Mutating a nanobody against a winged helix-turn-helix protein

The target, a winged helix-turn-helix DNA-binding domain protein from unclassified Caudoviricetes: MYSIQRLASMLTGGDVVAGCYYKILKAVHDGNLRDYDLNIDIYCNALSYLERCHAIKMLDSDDWAITDFGKDVVTRAENMK

The starting nanobody: QVQLVESGGGLVQPRGSLRLSCAASGFSIRPLRMSWYRQAPGKEREMVSTISASGSSTNYSDSVKGRFTISRDNAKNTVYLHMNSLKPEDTAVYYCNAEAGRNSPWGQGTQVTVSS

In silico complex, binder last:
Amino acid sequence: MYSIQRLASMLTGGDVVAGCYYKILKAVHDGNLRDYDLNIDIYCNALSYLERCHAIKMLDSDDWAITDFGKDVVTRAENMK
Amino acid sequence: QVQLVESGGGLVQPRGSLRLSCAASGFSIRPLRMSWYRQAPGKEREMVSTISASGSSTNYSDSVKGRFTISRDNAKNTVYLHMNSLKPEDTAVYYCNAEAGRNSPWGQGTQVTVSS
Repeated sequence: MYSIQRLASMLTGGDVVAGCYYKILKAVHDGNLRDYDLNIDIYCNALSYLERCHAIKMLDSDDWAITDFGKDVVTRAENMK
Repeated sequence: QVQLVESGGGLVQPRGSLRLSCAASGFSIRPLRMSWYRQAPGKEREMVSTISASGSSTNYSDSVKGRFTISRDNAKNTVYLHMNSLKPEDTAVYYCNAEAGRNSPWGQGTQVTVSS
């Protein structure tokens, strides 16, 4: 399991794919799981990665929701900008 | 190569049955809500059925409810549409698609024709 700091740093470190993953995390956080011209493979990989990191979870309604850990990651990542 | 490939269509008599398959390659359907659509000649494409990522929740248009069953097999990366009690108005090209934003691929579809 990643720490809040490690995951926030990875997502904001300038890598293009990691940046796409951060966009998906923010979309879940904000309630707007939107497609910003991402390829579907990147979209699916992002959801799977963030779920494995415990930053998001799937609800019984089939919606994705951010966890408390994921909220902390977003807060840390936004403070690094 | 990212793609969706529909298959299983054909010519069938009224009240007949067909099973459609939608195989995805280049990405996993596991985290995705998946849907079936159909388009008859001269008509707009319409949603037929949808299935949640977990497979625990399904929804159907009123025109097919009780006759069609959507299912998924994540191990085969495939979605199915079991069609029973087919009617001439079910004649259309059937497509599957992911609920994954605007860049989800479309396949060529599979033709279903119901004739007397």

The site centred on the target helix bearing Ile40, Tyr43, Cys44 and Glu51, flanked by a loop around Asp37 and by strands carrying Met58 and Trp64. The binder's CDR1 lay along the helix, CDR2 reached the strands, and CDR3 met the loop and the helix's first turn. Numbering is sequential along each chain and follows no antibody scheme. All structures and effects on binding came from computation, not experiment.

1. The first trial changed binder proline 31 to valine and alanine 53 to methionine. Pro31 in CDR1 had rested on target Cys44, Leu47 and Trp64, and Ala53 in CDR2 on target Met58. The pair was predicted to improve binding and became the working design. Val31 kept the proline's partners, while Met53 also reached target Asp62 and Trp64, with a backbone hydrogen bond to Asp62. Binder Arg30 gained a hydrogen bond to target Ser48. Fuller coverage of the strands may have helped, though neither mutation was tested alone.

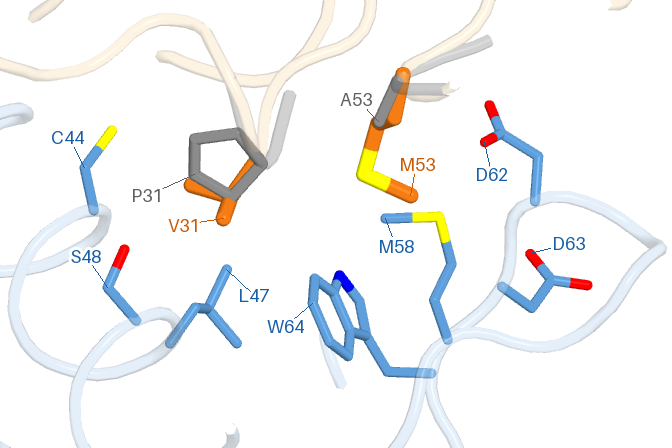
Proline 31 to valine and alanine 53 to methionine, with old side chains gray, new ones orange, and target residues including Leu47, Met58 and Trp64 blue. In every panel, a dashed line is a polar contact in that particular model; the text goes by what most predictions agree on, which may be fewer bonds.

2. Binder leucine 32 to proline was paired with serine 104 to glycine. Leu32 in CDR1 had contacted target Ile40, Tyr43 and Cys44, whereas Ser104 in CDR3 only grazed Ile40. The combination was predicted to be deleterious and was dropped. Pro32 retained only Cys44, the binder shifted, and its Arg33 and Ser52 left target Asp62. Losing leucine's hydrophobic bulk was a plausible cause, although the glycine may have contributed.

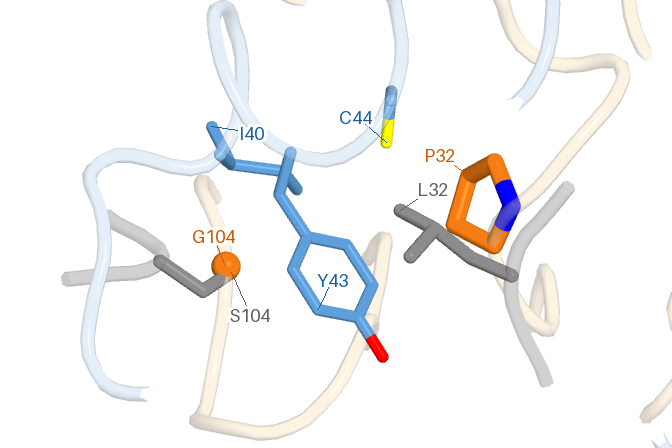
Leucine 32 to proline and serine 104 to glycine, beside target Ile40, Tyr43 and Cys44.

3. Next came binder arginine 30 to serine and arginine 102 to isoleucine. Arg30 in CDR1 had bonded to target Ser48 and formed a salt bridge with Glu51; Arg102 in CDR3 had brushed target Asp35, Tyr36 and Asp37. A predicted loss left the working design unchanged. Ile102 settled against target Ile40 and Tyr43, but Ser30 found no stable partner, suggesting that the new packing could not offset the missing charge pair.

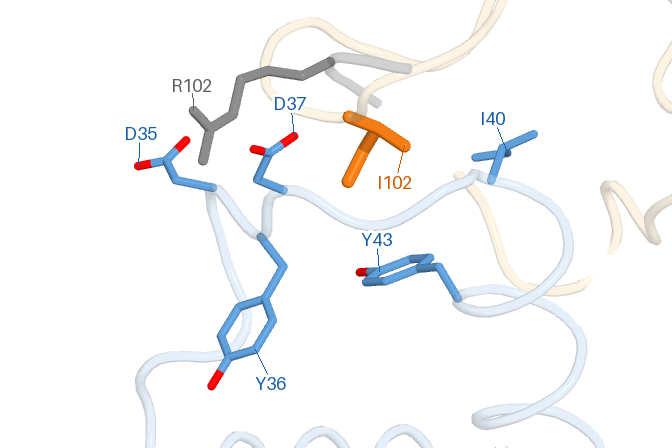
Arginine 102 to isoleucine, with target Asp37, Ile40 and Tyr43.

4. Binder arginine 102 to isoleucine was then tried alone, replacing the light touch on the target loop. It was predicted to be neutral and was not kept. Ile102 again met target Ile40 and Tyr43, while binder Asn103 traded its hydrogen bond to the backbone of target Leu38 for one to Ile40. This pointed to position 30 as the source of the preceding loss.

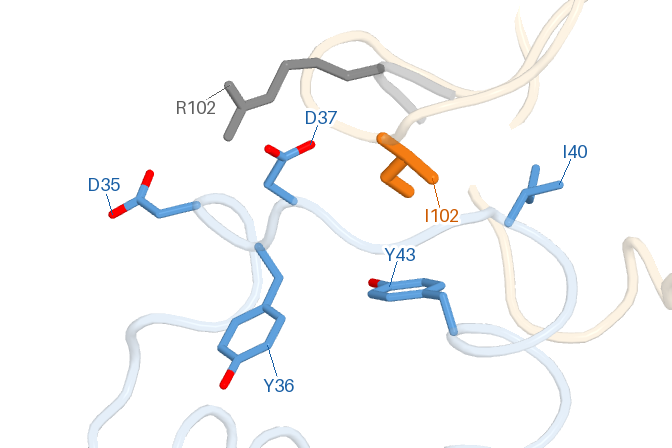
Arginine 102 to isoleucine, near target Tyr36, Ile40 and Tyr43.

5. Binder methionine 53 to tyrosine put an aromatic ring where a flexible chain had lain across target Met58, Asp62 and Trp64. The mutation was expected to reduce affinity, so methionine stayed. Tyr53 kept the same partners and the backbone hydrogen bond, leaving the loss unexplained by the contacts.

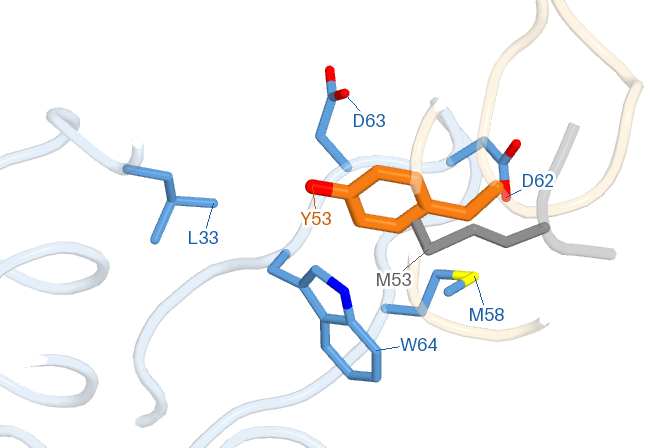
Methionine 53 to tyrosine, against target Met58, Asp62 and Trp64.

6. In CDR3, asparagine 103 to tyrosine replaced a residue that had leaned on target Leu38 and hydrogen-bonded to its backbone. Predicted binding was about the same, and the working design stood. Tyr103 lay against target Ile40 instead, perhaps exchanging a polar contact for a hydrophobic one of similar worth.

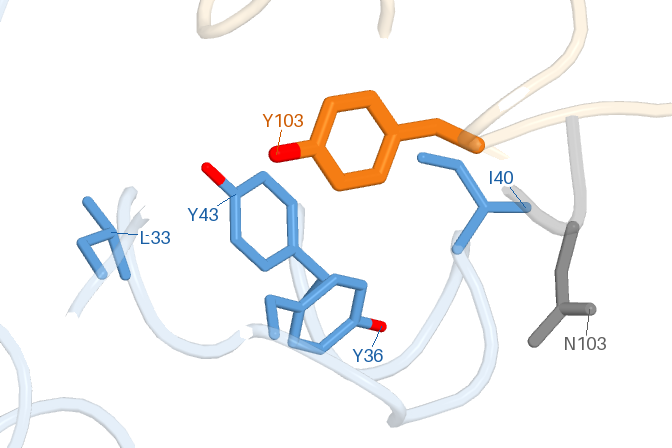
Asparagine 103 to tyrosine, with the old binder laid onto the new pose, near target Tyr36, Ile40 and Tyr43.

7. Binder arginine 102 to asparagine removed a positive charge that had skimmed target Asp35, Tyr36 and Asp37. The mutation was predicted to be neutral and was set aside. Asn102 made no lasting contact, while binder Glu99 gained a salt bridge to target Arg34. The arginine apparently contributed little in this working design.

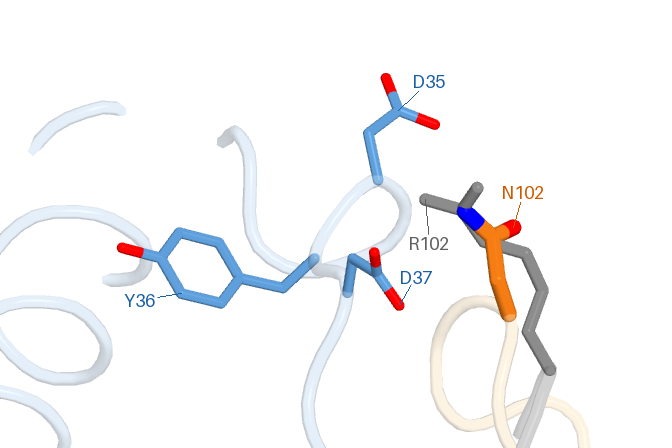
Arginine 102 to asparagine, beside target Asp35, Tyr36 and Asp37.

8. Binder arginine 30 to glutamine altered the residue that had engaged target Ser48 and Glu51. This was predicted to impair binding, and arginine was retained. Gln30 held neither partner. Glutamine is polar but shorter and uncharged, so the position probably needed arginine's reach, its charge or both.

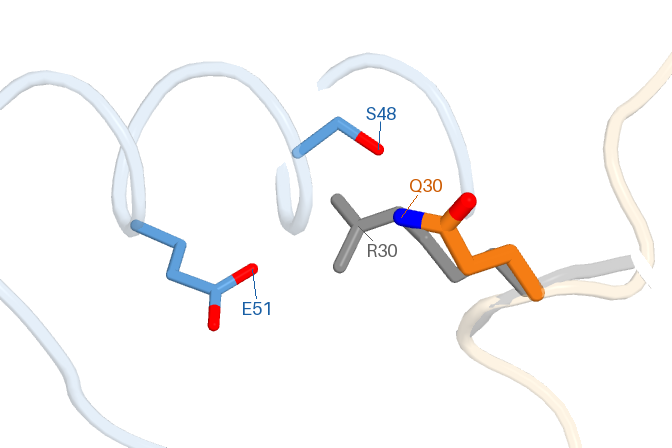
Arginine 30 to glutamine, with target Ser48 and Glu51.

9. Binder methionine 53 to glycine removed the side chain spanning target Met58, Asp62 and Trp64. The result was a predicted loss, and the mutation was discarded. Gly53 scarcely reached Met58, and the backbone hydrogen bond to Asp62 disappeared. Methionine's packing may also have steadied the CDR2 backbone against the strands.

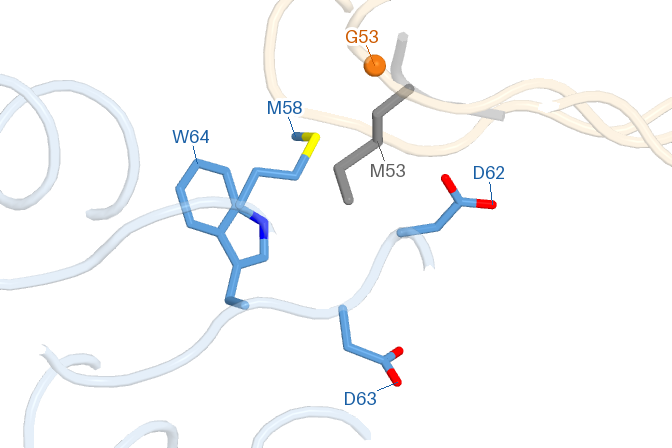
Methionine 53 to glycine, facing target Met58, Asp62 and Trp64.

10. This trial combined binder glycine 26 to tyrosine with arginine 102 to lysine. Gly26 in CDR1 had hardly touched target Asp41, and Arg102 had sat loosely by the target loop. No change in affinity was expected, and neither mutation was adopted. Tyr26 and Lys102 only grazed target Asp41 and Asp37, respectively, and were probably too peripheral to matter.

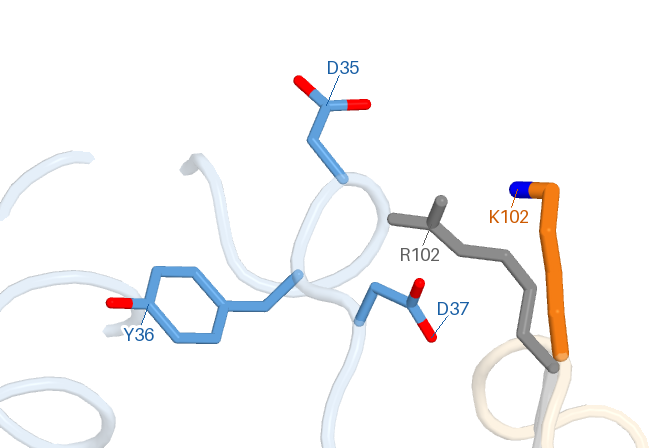
Arginine 102 to lysine, near target Asp35, Tyr36 and Asp37.

11. Binder arginine 30 to asparagine came with serine 52 to isoleucine. Arg30 had held target Ser48 and Glu51, and Ser52 in CDR2 had abutted target Asp62. The pair was predicted to be strongly deleterious and was rejected. The binder could not be placed reliably, so its new contacts were unknown. Losing Arg30 probably contributed, but the isoleucine's share could not be separated.

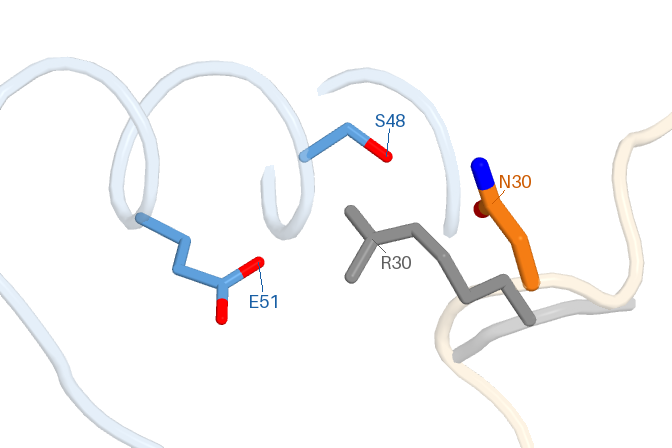
Arginine 30 to asparagine, with target Ser48 and Glu51.

12. Binder valine 31 to threonine was made alongside methionine 53 to proline. Val31 had touched target Cys44, Leu47 and Trp64, and Met53 had covered target Met58, Asp62 and Trp64. A large predicted loss ruled the pair out. Thr31 exchanged Cys44 for target Ser48 and gained a backbone hydrogen bond to Trp64, while Pro53 kept only Met58. A hydroxyl on a hydrophobic patch, proline's lost grip on the strands, or both could have been responsible.

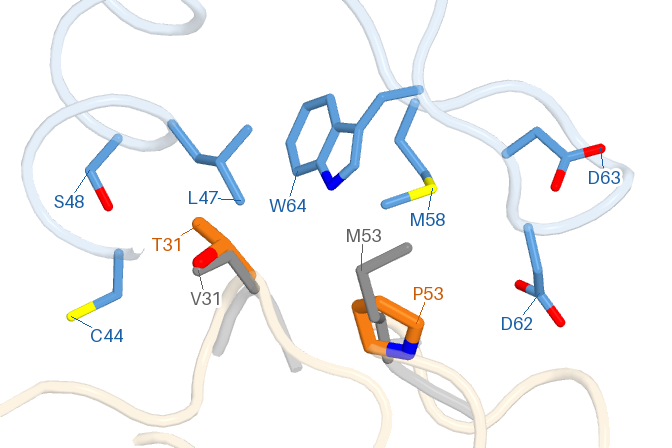
Valine 31 to threonine and methionine 53 to proline, among target Cys44, Leu47, Met58 and Trp64.

13. In CDR3, alanine 100 to tryptophan enlarged a residue that had no consistent target contact. Binding was predicted to stay about level, and alanine remained. Trp100 reached target Ile40 and Tyr43, but hydrogen bonds to target Ser48 and Leu38 were lost, as was binder Ser52's contact with target Asp62. The gains and losses may have cancelled.

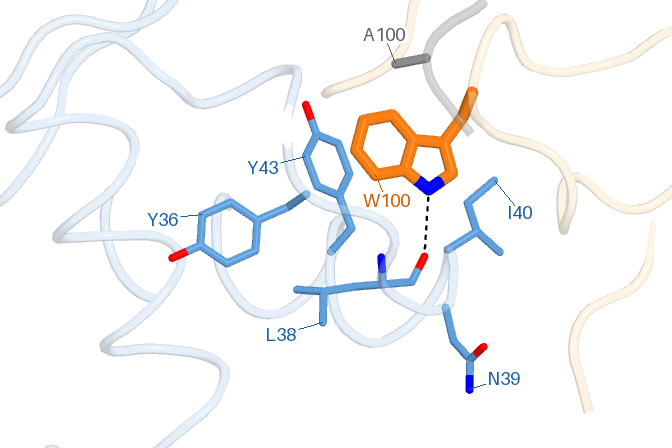
Alanine 100 to tryptophan, beside target Leu38, Ile40 and Tyr43.

14. Binder serine 52 to threonine added a methyl group to a residue lying against target Asp62. It was predicted to be neutral and was not carried forward. Thr52 kept that contact, suggesting room for either small hydroxyl side chain.

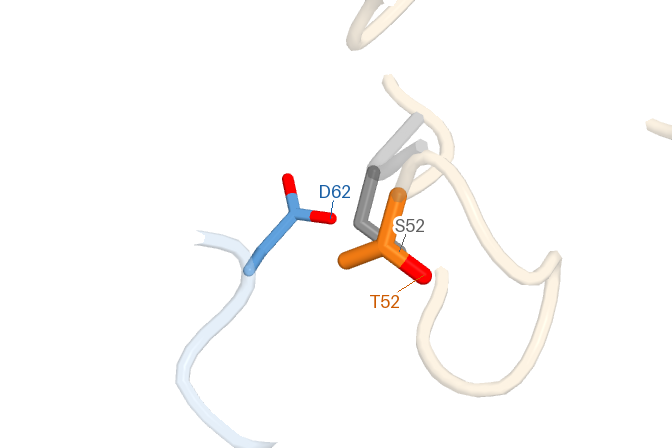
Serine 52 to threonine, next to target Asp62.

15. At the end of CDR3, proline 105 to valine changed a residue that had only brushed target Ile40. The mutation was expected to enhance affinity and entered the working design. Val105 rested against Ile40, as did binder Ala100, and binder Met53 extended to target Asp63. Valine's branched side chain probably helped enclose the hydrophobic isoleucine. Binder Phe27 also reached target Cys44, though that contact had appeared earlier without a predicted gain.

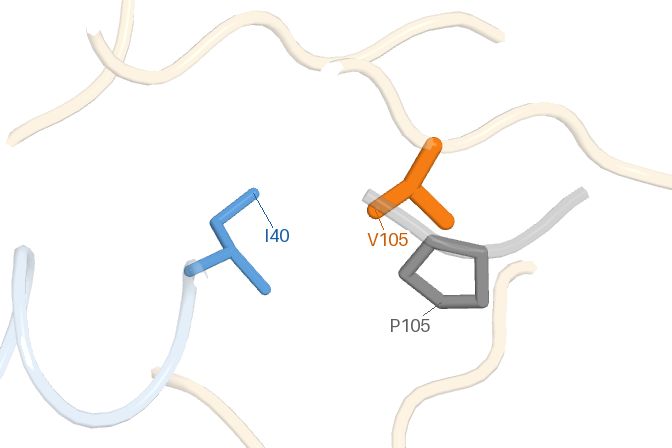
Proline 105 to valine, beside target Ile40.

16. Binder arginine 33 to asparagine was combined with serine 52 to lysine. Both old residues had met target Asp62, Arg33 in CDR1 through a salt bridge. The pair was predicted to impair binding and was dropped. Lys52 touched Asp62 without forming a salt bridge, Asn33 had no steady partner, and binder Met53 lost its backbone hydrogen bond. Relocating the positive charge apparently failed to replace the original pairing, though neither mutation was isolated.

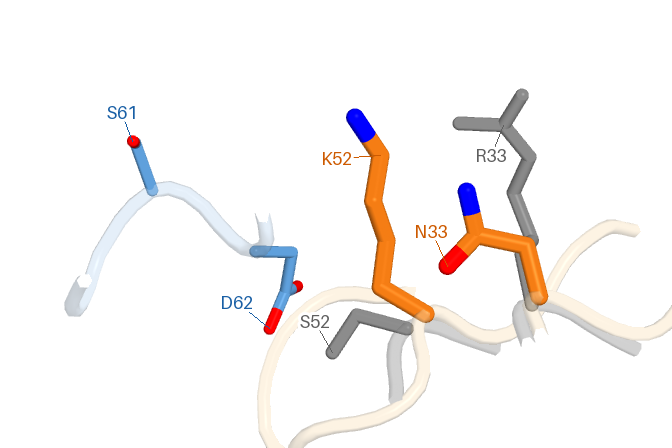
Serine 52 to lysine and arginine 33 to asparagine, near target Ser61 and Asp62.

17. Binder arginine 102 to glycine removed a side chain from a residue that now lay against target Asp35, Tyr36 and Asp37, with a hydrogen bond between its backbone and Tyr36's. The mutation was predicted to be deleterious and was not kept. Gly102 preserved the bond but lost the packing, and the Ser48 hydrogen bond and Asp62 salt bridge on the target also went. Since other replacements had been tolerated earlier, either arginine mattered more alongside binder Val105 or glycine made CDR3 too flexible.

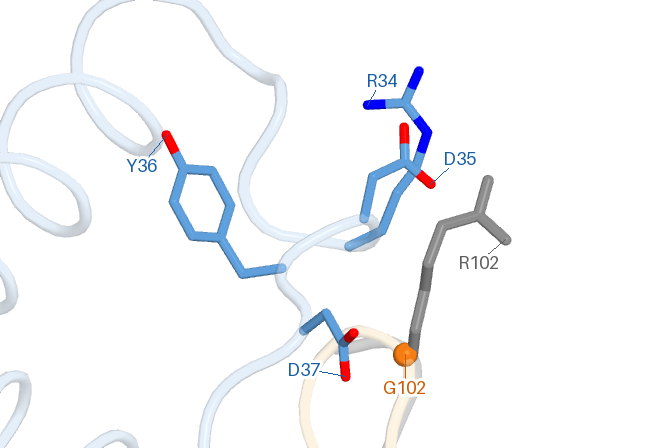
Arginine 102 to glycine, with target Asp35, Tyr36 and Asp37.

The best design came from trial 15 and carried proline 31 to valine, alanine 53 to methionine and proline 105 to valine. Its interface was modelled with confidence, and its predicted gain over the start was large.

Its sequence: QVQLVESGGGLVQPRGSLRLSCAASGFSIRVLRMSWYRQAPGKEREMVSTISMSGSSTNYSDSVKGRFTISRDNAKNTVYLHMNSLKPEDTAVYYCNAEAGRNSVWGQGTQVTVSS

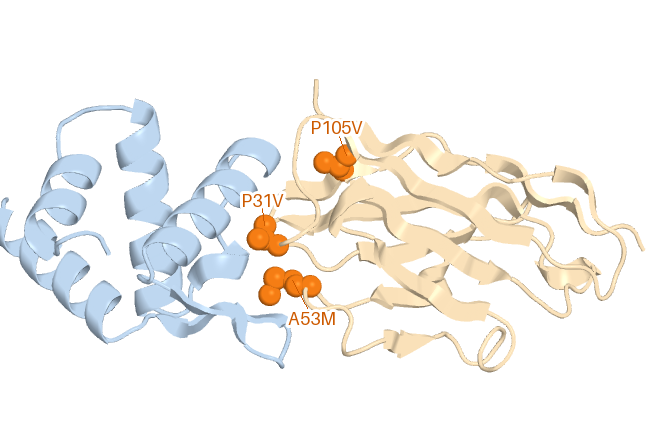
The final complex, with the target pale blue, the binder pale orange and the side chains that differ from the start as orange spheres.

Overall, the predictions favored a hydrophobic centre flanked by charge pairs. Binder Val2, Phe27, Val31, Leu32, Ala100 and Val105 covered the target helix from Ile40 to Leu47, with valine preferred over proline at 105. On the strands, the long, flexible binder Met53 did better than tyrosine or glycine. Binder Arg30 supplied a long, positive partner for target Glu51, and Arg33, on weaker evidence, did the same for target Asp62, beside a serine or threonine at binder position 52.

The predictions argued against shorter, neutral residues at binder position 30 and glycine at 102 and, from paired mutations only, against proline at 32 or 53. Larger aromatic residues at binder positions 26, 100 and 103 brought no predicted benefit.